The target is a STAS domain-containing protein from Vibrionaceae.

Target sequence: MSVNLTAGSEQHYHLSGRLDRDTVPAFWRQRHQWIPTDNALTLDLSALSRVDSAGMAMLLHLDRTLRHQGQQVRYQGMPEQLKLLLTLSNLDTFFDDAEHQQGV

Starting minibinder sequence: MEELKEQQKKAVKKVEPNVKKVEATVTDLEGKFVVEIKVTFEDGSTKTYYIGYNKDENGNPLPPIVTVAESYEEAIKDLKELYKLFFQ

The predicted pose of the binder on its target:
Amino acid sequence: MSVNLTAGSEQHYHLSGRLDRDTVPAFWRQRHQWIPTDNALTLDLSALSRVDSAGMAMLLHLDRTLRHQGQQVRYQGMPEQLKLLLTLSNLDTFFDDAEHQQGV
Amino acid sequence: MEELKEQQKKAVKKVEPNVKKVEATVTDLEGKFVVEIKVTFEDGSTKTYYIGYNKDENGNPLPPIVTVAESYEEAIKDLKELYKLFFQ
């Protein structure tokens, strides 16, 4: 039905609801209203009820936007749906900081 | 091409528990291609993933994009929209 980003504790944000082709276009269009300005932040994804490839695309663009602005972002609570999409898209290392290494 | 199919089969088995069978098919469409992965689960249910591969204007490979669809035609429509969303 909807998607929202809410502030939690210091530098901690929760993304909740559906992040899919039905919600992403409007949510991304309004991004100037919800993108955090912290120099370093954690984005908790555990409250997402649904994620598809449109949702993953938005998260990639968000990550790129934050990095382009000089911000550091860490992700936690990644839903299994998102992990699957990242793995099948060969992007499972994209959202990890430095710990994730795949053997050849 | 066979390596790609095996790579994607392995990825699905890693992330989908209770998989009974995985089948992969490759279709080439105008220099772009789609890997169709049909998963049959232990309970008899099925799920089909479509993984699209495309290139940018310079011929460099773009990251693959995955979608779930009930038919190839639906998947192709979805992949086209997703490539625009990812790489507009």

Every structure and binding outcome described here comes from computation, and none has been measured.

How would changing the binder's aspartate 78 to tyrosine affect its engagement with the target? It is predicted to weaken engagement greatly. Asp78, on the second helix, forms a salt bridge with the target's Arg21, whereas the variant cannot be placed reliably on the target. Tyrosine is bulky and uncharged, so losing the charge pair is a likely cause. The starting design stays.

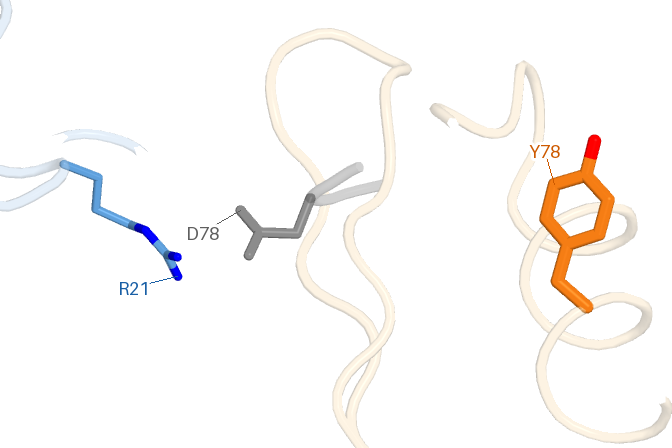
Aspartate 78 to tyrosine near target Arg21, overlaid on the earlier pose, with the old side chain gray, the new one orange and the target blue. Throughout, dashed lines are the polar contacts of just the one model drawn; the text goes by what most predictions agree on, which may be fewer bonds.

Is a variant combining alanine 11 to glycine, valine 12 to leucine and leucine 82 to histidine a gain or a loss for binding? A predicted loss. In the starting design, Ala11 and Val12 on the first helix rest against target Leu88, and Leu82 on the second meets target Ala54. The variant has no dependable pose. Glycine may loosen the helix, and histidine may suit a nonpolar contact poorly, but the three effects cannot be separated.

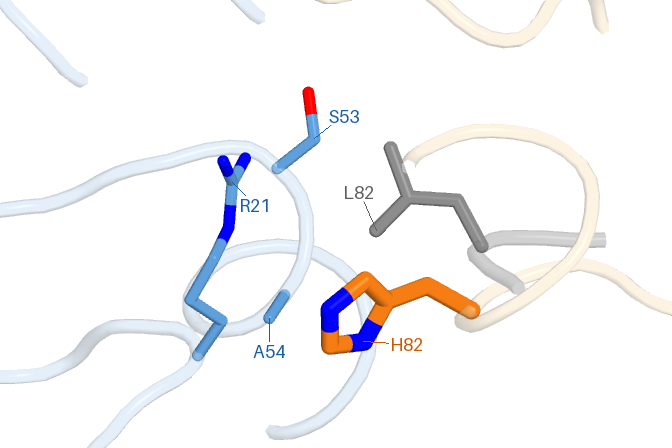
Leucine 82 to histidine, overlaid on the earlier pose, with target Arg21, Ser53 and Ala54.

What do alanine 11 to arginine, tyrosine 49 to serine and leucine 82 to lysine together do to the binder's affinity? They are predicted to lower it. Tyr49, on the third strand, originally covers target Leu84 and Leu88. Serine removes that ring, while the other two mutations put long, charged side chains at nonpolar contacts. Any of them could explain why no convincing pose emerges, and none is kept.

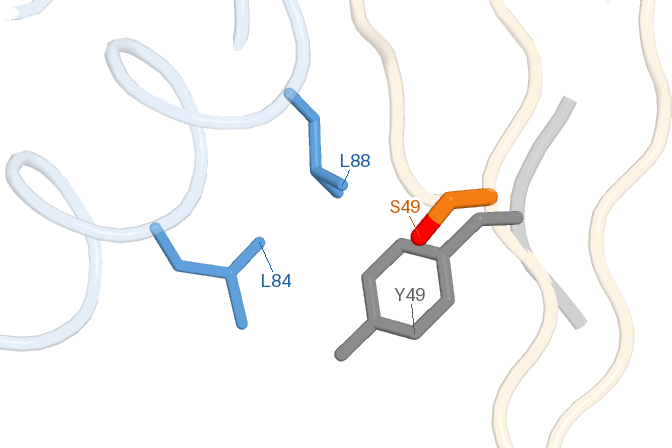
Tyrosine 49 to serine, overlaid on the earlier pose, with target Leu84 and Leu88.

Is it harmful or helpful to change the binder's glutamine 7 to methionine, leucine 29 to glutamate and proline 64 to leucine? Helpful, by prediction, and this becomes the best design so far. Pro64, in a loop, only grazes target Ser89, but Leu64 nestles among target Leu60, His61, Arg64 and Phe94 and makes a backbone hydrogen bond to His61. On the first helix, Met7 lies against target Asn90, which Gln7 hardly reached, and binder Gln8 gains a hydrogen bond to the same residue. Position 29, on the first strand, has no lasting contact either way. The loop's new hydrophobic contacts look important, though this variant isolates no single mutation.

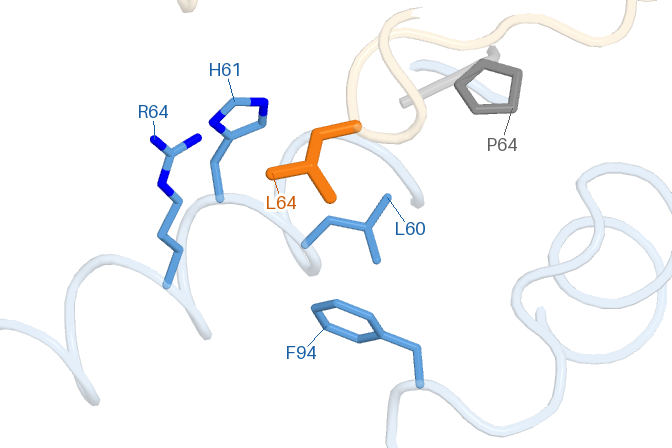
Proline 64 to leucine with target Leu60, His61, Arg64 and Phe94, the old binder overlaid on the new pose.

Would passing over lysine 14 to glutamine mean missing a better binder? No, predicted binding declines. On the binder's first helix, both side chains touch target Thr87, but the variant loses a hydrogen bond from binder Gln8 to the backbone of target Leu88. Lysine's positive charge may also be useful near target Asp92. Lys14 stays.

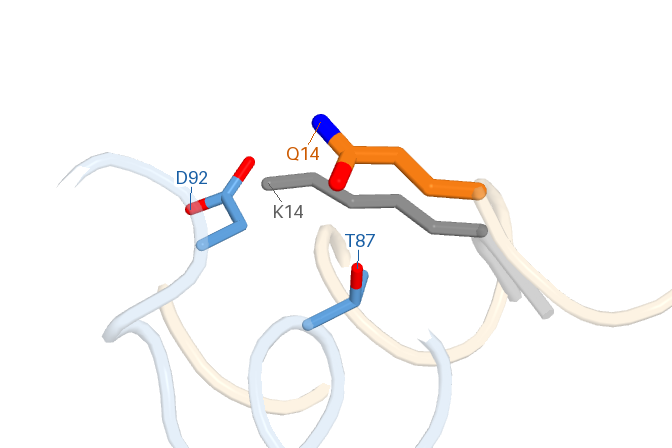
Lysine 14 to glutamine with target Thr87 and Asp92.

How would lysine 14 to glutamine, valine 15 to serine and valine 66 to arginine together change the binder's engagement? They sharply weaken it in the prediction, leaving no trustworthy pose. In the best design so far, Lys14 touches target Thr87, its helix neighbor Val15 meets target Leu84, Thr87 and Leu88, and the loop's Val66 meets target Ser89. Glutamine 14 alone costs less, which suggests that replacing one or both valines with polar side chains adds to the damage.

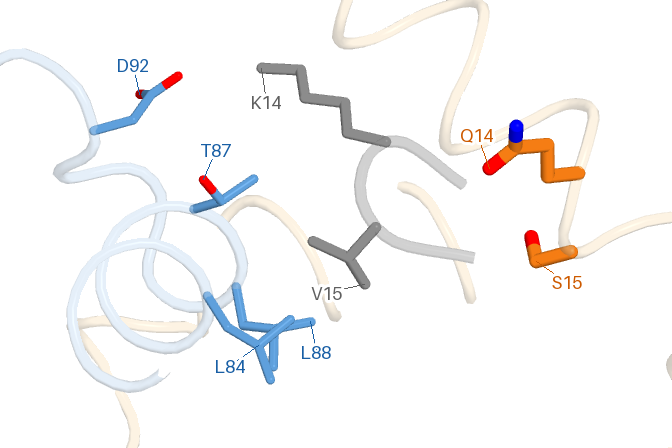
Valine 15 to serine and lysine 14 to glutamine, overlaid on the earlier pose, with target Leu84, Thr87, Leu88 and Asp92.

What does methionine 7 to asparagine do to the binder's affinity? Nothing meaningful; computed affinity holds steady. Methionine's packing against target Asn90 gives way to a backbone hydrogen bond with that residue, while binder Gln8 loses its own bond to Asn90. The changes may roughly cancel, and Met7 is retained.

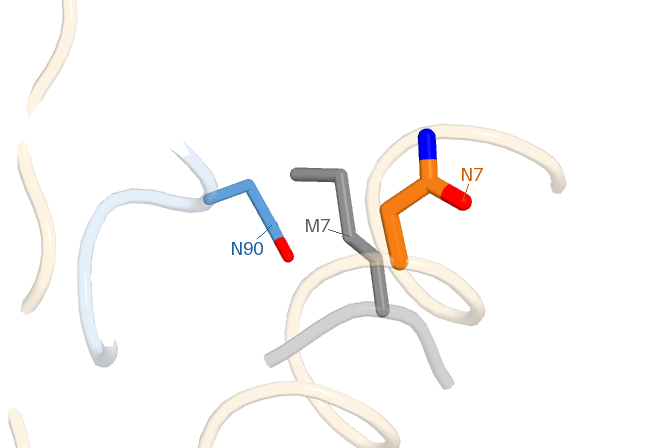
Methionine 7 to asparagine with target Asn90.

Is phenylalanine 86 to asparagine harmful or helpful to the binder? Harmful, the prediction says. Phe86, on the second helix, fits against target Trp28, Ala57, Met58 and His61, whereas the small, polar asparagine holds no consistent contact. Binder Phe87 picks up target Val24 and Trp28, and binder Leu82 trades target Ala57 for Ser53, but hydrogen bonds to target Asn90 and His61 disappear. The rearrangement apparently cannot replace an aromatic ring on this largely hydrophobic patch.

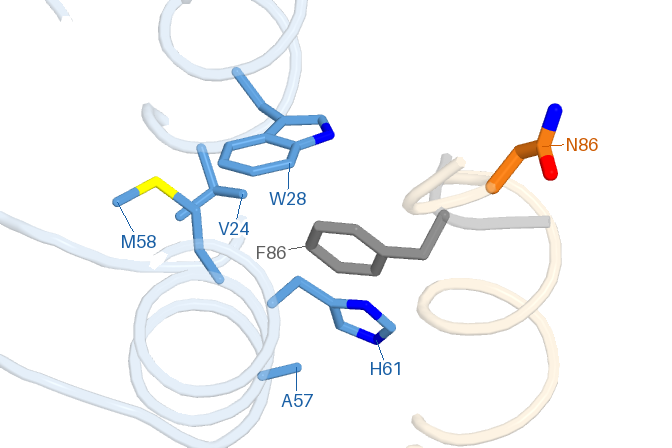
Phenylalanine 86 to asparagine with target Val24, Trp28, Ala57, Met58 and His61.

Would you call threonine 67 to phenylalanine a gain or a loss for binding? A loss, as modelled. Thr67, on the binder's fourth strand, only brushes target Ser53. Phenylalanine makes fuller contact there, but binder Leu64 loses target Leu60 and binder Leu82 loses target Ala57. The large ring may gain its local contact by disturbing the fit elsewhere.

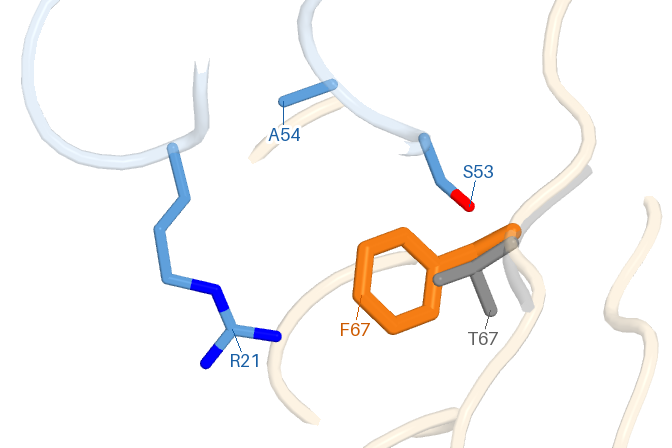
Threonine 67 to phenylalanine with target Arg21, Ser53 and Ala54.

Would leaving tyrosine 53 to valine off the panel mean missing a better binder? No, binding is expected to decline. Tyr53, on the binder's third strand, skims target Asn90, and valine has no stable contact. Binder Gln8 also loses its hydrogen bonds to both target Asn90 and the backbone of Leu88. The tyrosine may therefore support neighboring contacts despite making little contact itself.

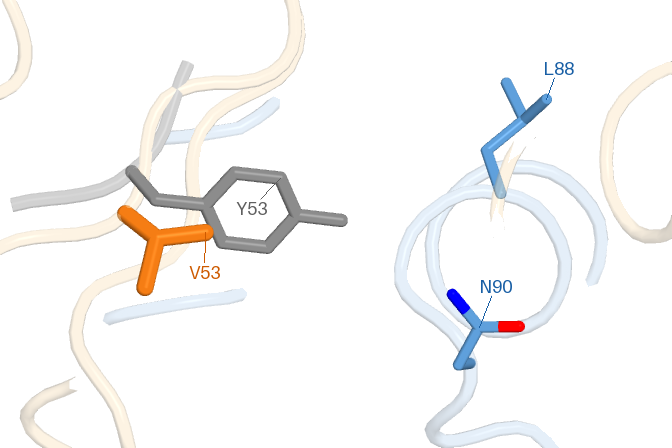
Tyrosine 53 to valine with target Leu88 and Asn90.

How would valine 68 to leucine change the binder's engagement with the target? It weakens the modelled engagement. Val68, on the fourth strand, makes a backbone hydrogen bond to target Ser53 and sits against target Leu85 and Leu88. Leucine keeps only the Leu85 contact. Both side chains are hydrophobic, so the difficulty is probably leucine's length or shape.

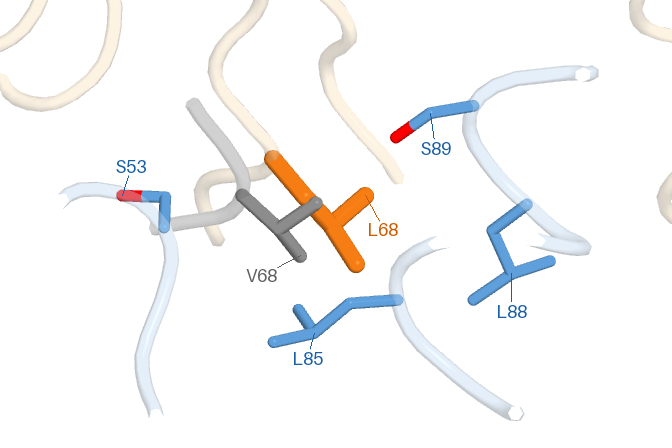
Valine 68 to leucine with target Ser53, Leu85, Leu88 and Ser89.

Is isoleucine 37 to valine a gain or a loss for binding, in your view? A predicted gain, and it joins the best design so far. Neither residue, on the binder's second strand, keeps in contact with the target, so the contacts do not explain the improvement.

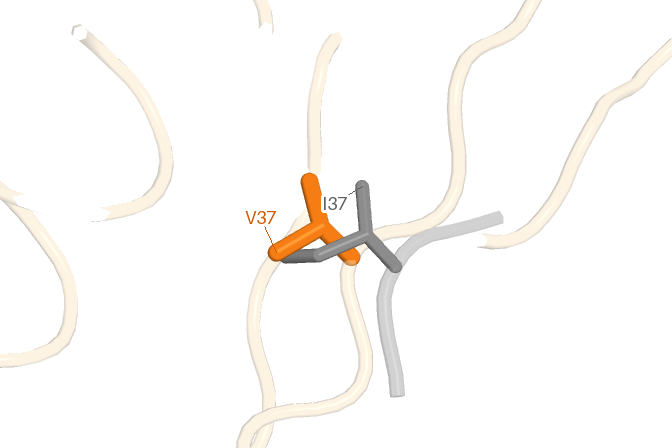
Isoleucine 37 to valine, with no target residue close enough to draw.

What does valine 15 to leucine do to the binder's affinity? It lowers the computed affinity. From the first helix, leucine reaches the same target residues as valine: Leu84, Thr87 and Leu88. Binder Gln8 loses its hydrogen bond to target Asn90, but that also happened with asparagine 7 at no net cost, so the contacts explain little. The site may simply fit valine more closely.

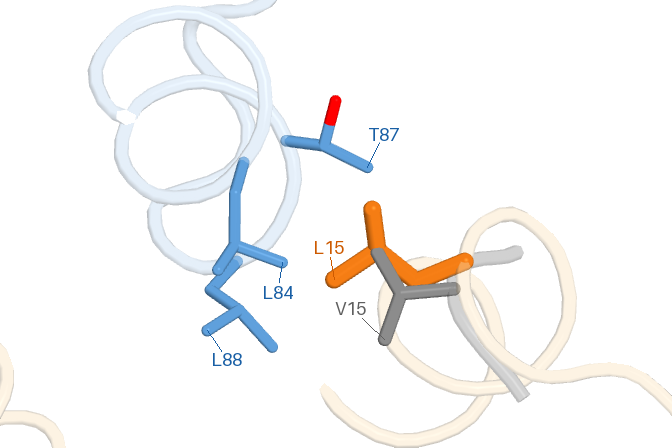
Valine 15 to leucine with target Leu84, Thr87 and Leu88.

Is proline 63 to aspartate harmful or helpful to the binder? Helpful, according to the prediction. The loop's Pro63 makes only glancing contact with target Leu91, while aspartate forms a salt bridge with target Arg64. That charge pair plausibly outweighs the loss of a hydrogen bond from binder Thr67 to target Ser53. Asp63 is carried forward.

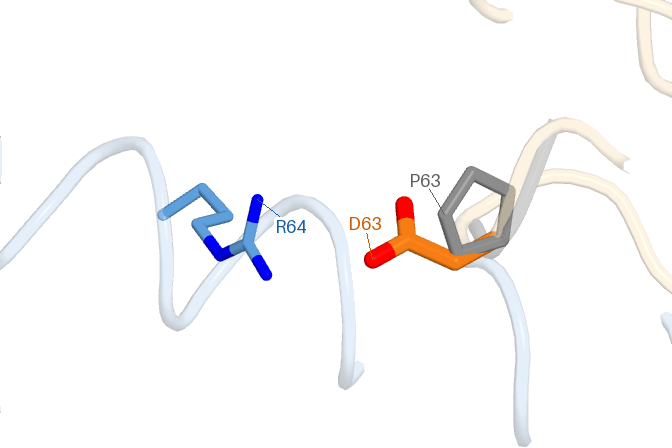
Proline 63 to aspartate with target Arg64.

Would skipping alanine 11 to threonine mean missing a better binder? No, predicted binding falls steeply. Ala11 tucks against target Leu88, but threonine loses this contact and the binder shifts. Binder Ile51 and Val66 now meet target Leu88 and Met56, respectively, while the first helix gives up contacts from Met7, Gln8 and Lys14. A branched side chain probably does not fit where the helix approaches the target so closely.

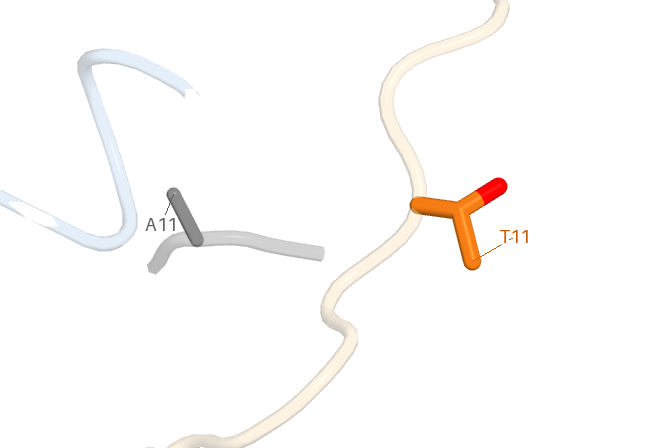
Alanine 11 to threonine, the old binder overlaid on the new pose, with no target residue close enough to draw.

How would threonine 67 to valine change the binder's engagement? It is predicted to strengthen it, and Val67 enters the best design so far. A faint contact with target Ser53 becomes steady packing, and binder Leu85 gains target Arg29, although binder Leu82 loses target Ala57. Phenylalanine also reached Ser53 yet fared worse, so that contact alone is not enough. Valine may succeed because it keeps threonine's compact, strand-friendly shape while exchanging a hydroxyl for a methyl group.

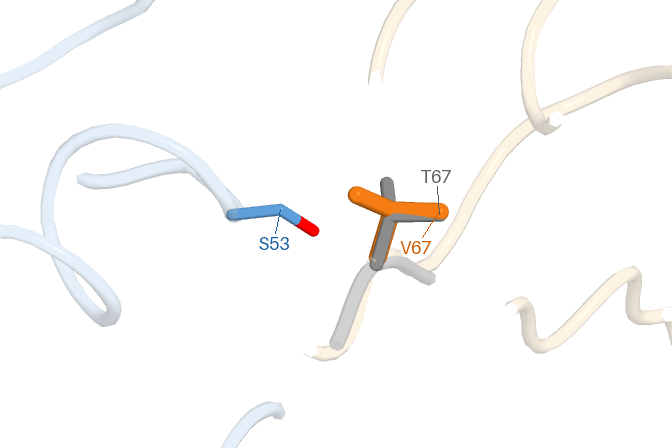
Threonine 67 to valine with target Ser53.

Would you expect a gain or a loss from changing the binder's leucine 85 to isoleucine? Neither; the prediction is a wash. On the second helix, isoleucine keeps the contacts with target Pro25 and Trp28 but loses Arg29, and the salt bridge from binder Glu74 to target Arg21 also goes. The preserved hydrophobic packing may matter more than either lost contact. The binder keeps Leu85.

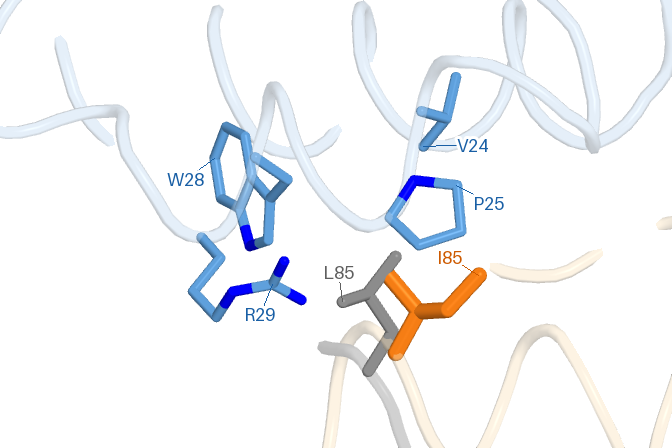
Binder leucine 85 to isoleucine with target Val24, Pro25, Trp28 and Arg29.

What does valine 68 to leucine do to affinity now that the binder carries Val37, Asp63 and Val67? It lowers predicted affinity greatly. This time leucine preserves the backbone hydrogen bond to target Ser53 and the contacts with target Leu85 and Leu88, and binder Asp63 even gains target Leu91. The contacts do not account for the drop, but valine is favored in both backgrounds.

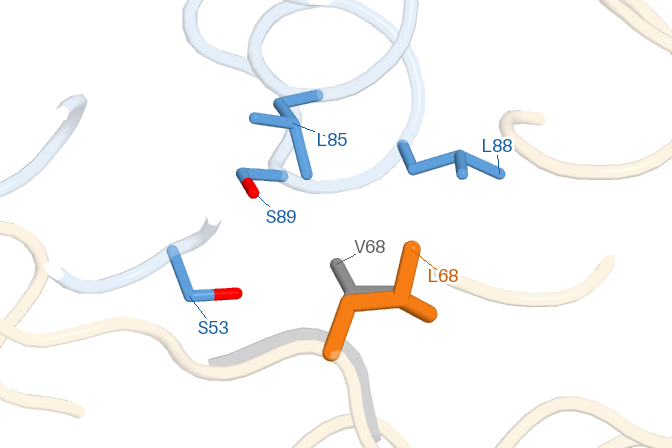
Valine 68 to leucine with target Ser53, Leu85, Leu88 and Ser89.

Is leucine 64 to valine harmful or helpful to the binder? Very harmful, as computed. From its loop, Leu64 reaches target Leu60, His61, Arg64 and Phe94, with a backbone hydrogen bond to His61. Valine retains only the contact with Arg64. It is hydrophobic too, but seems too short to fill this site.

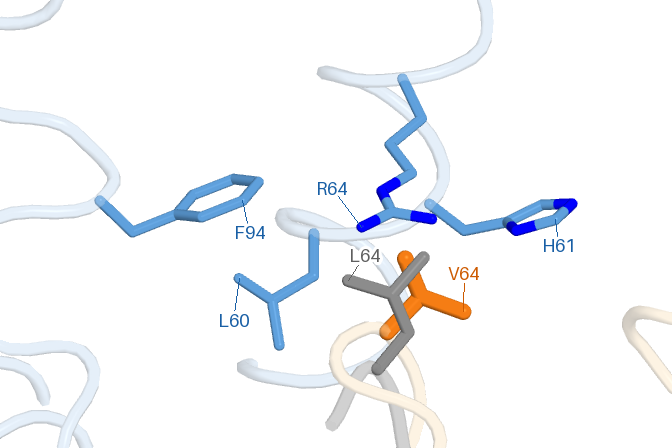
Leucine 64 to valine with target Leu60, His61, Arg64 and Phe94.

The best design overall carries glutamine 7 to methionine, leucine 29 to glutamate, isoleucine 37 to valine, proline 63 to aspartate, proline 64 to leucine and threonine 67 to valine. It is predicted to bind far better than the starting design, with a confidently modelled interface.

Final sequence: MEELKEMQKKAVKKVEPNVKKVEATVTDEEGKFVVEVKVTFEDGSTKTYYIGYNKDENGNPLDLIVVVAESYEEAIKDLKELYKLFFQ

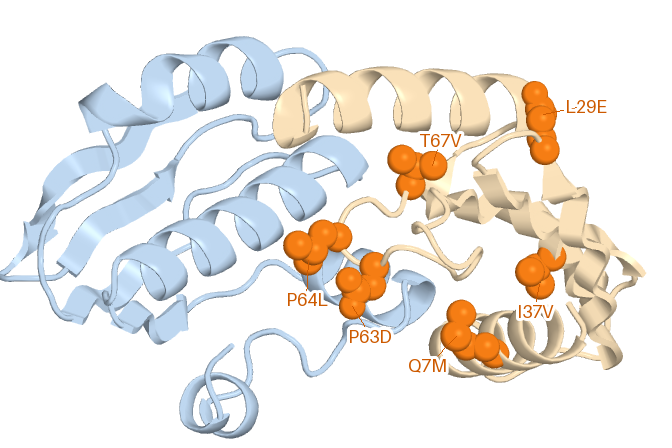
The final complex, with the target pale blue, the binder pale orange and side chains that differ from the start as orange spheres.

Against this target, the predictions favor hydrophobic side chains closely matched in size to three patches. Around target Leu84, Leu85 and Leu88, they favor a tiny alanine at binder position 11 and valines at 15 and 68, with the ring of Tyr49 alongside. The site formed by target Leu60, His61 and Phe94 suits the reach of leucine at binder position 64. The patch around target Trp28 suits phenylalanine at binder position 86, with either leucine or isoleucine at 85.

Around these patches, the predictions favor complementary charges: binder Asp78 with target Arg21, binder Asp63 with target Arg64, and binder Lys14 with target Asp92, all salt bridges in the final model. They also favor a compact valine at binder position 67 and keeping Tyr53, which may support the hydrogen bonds of binder Gln8. They disfavor neutralizing Asp78 or Lys14, putting polar residues on the hydrophobic patches, shortening Leu64, and adding bulk at binder positions 11, 15, 67 or 68.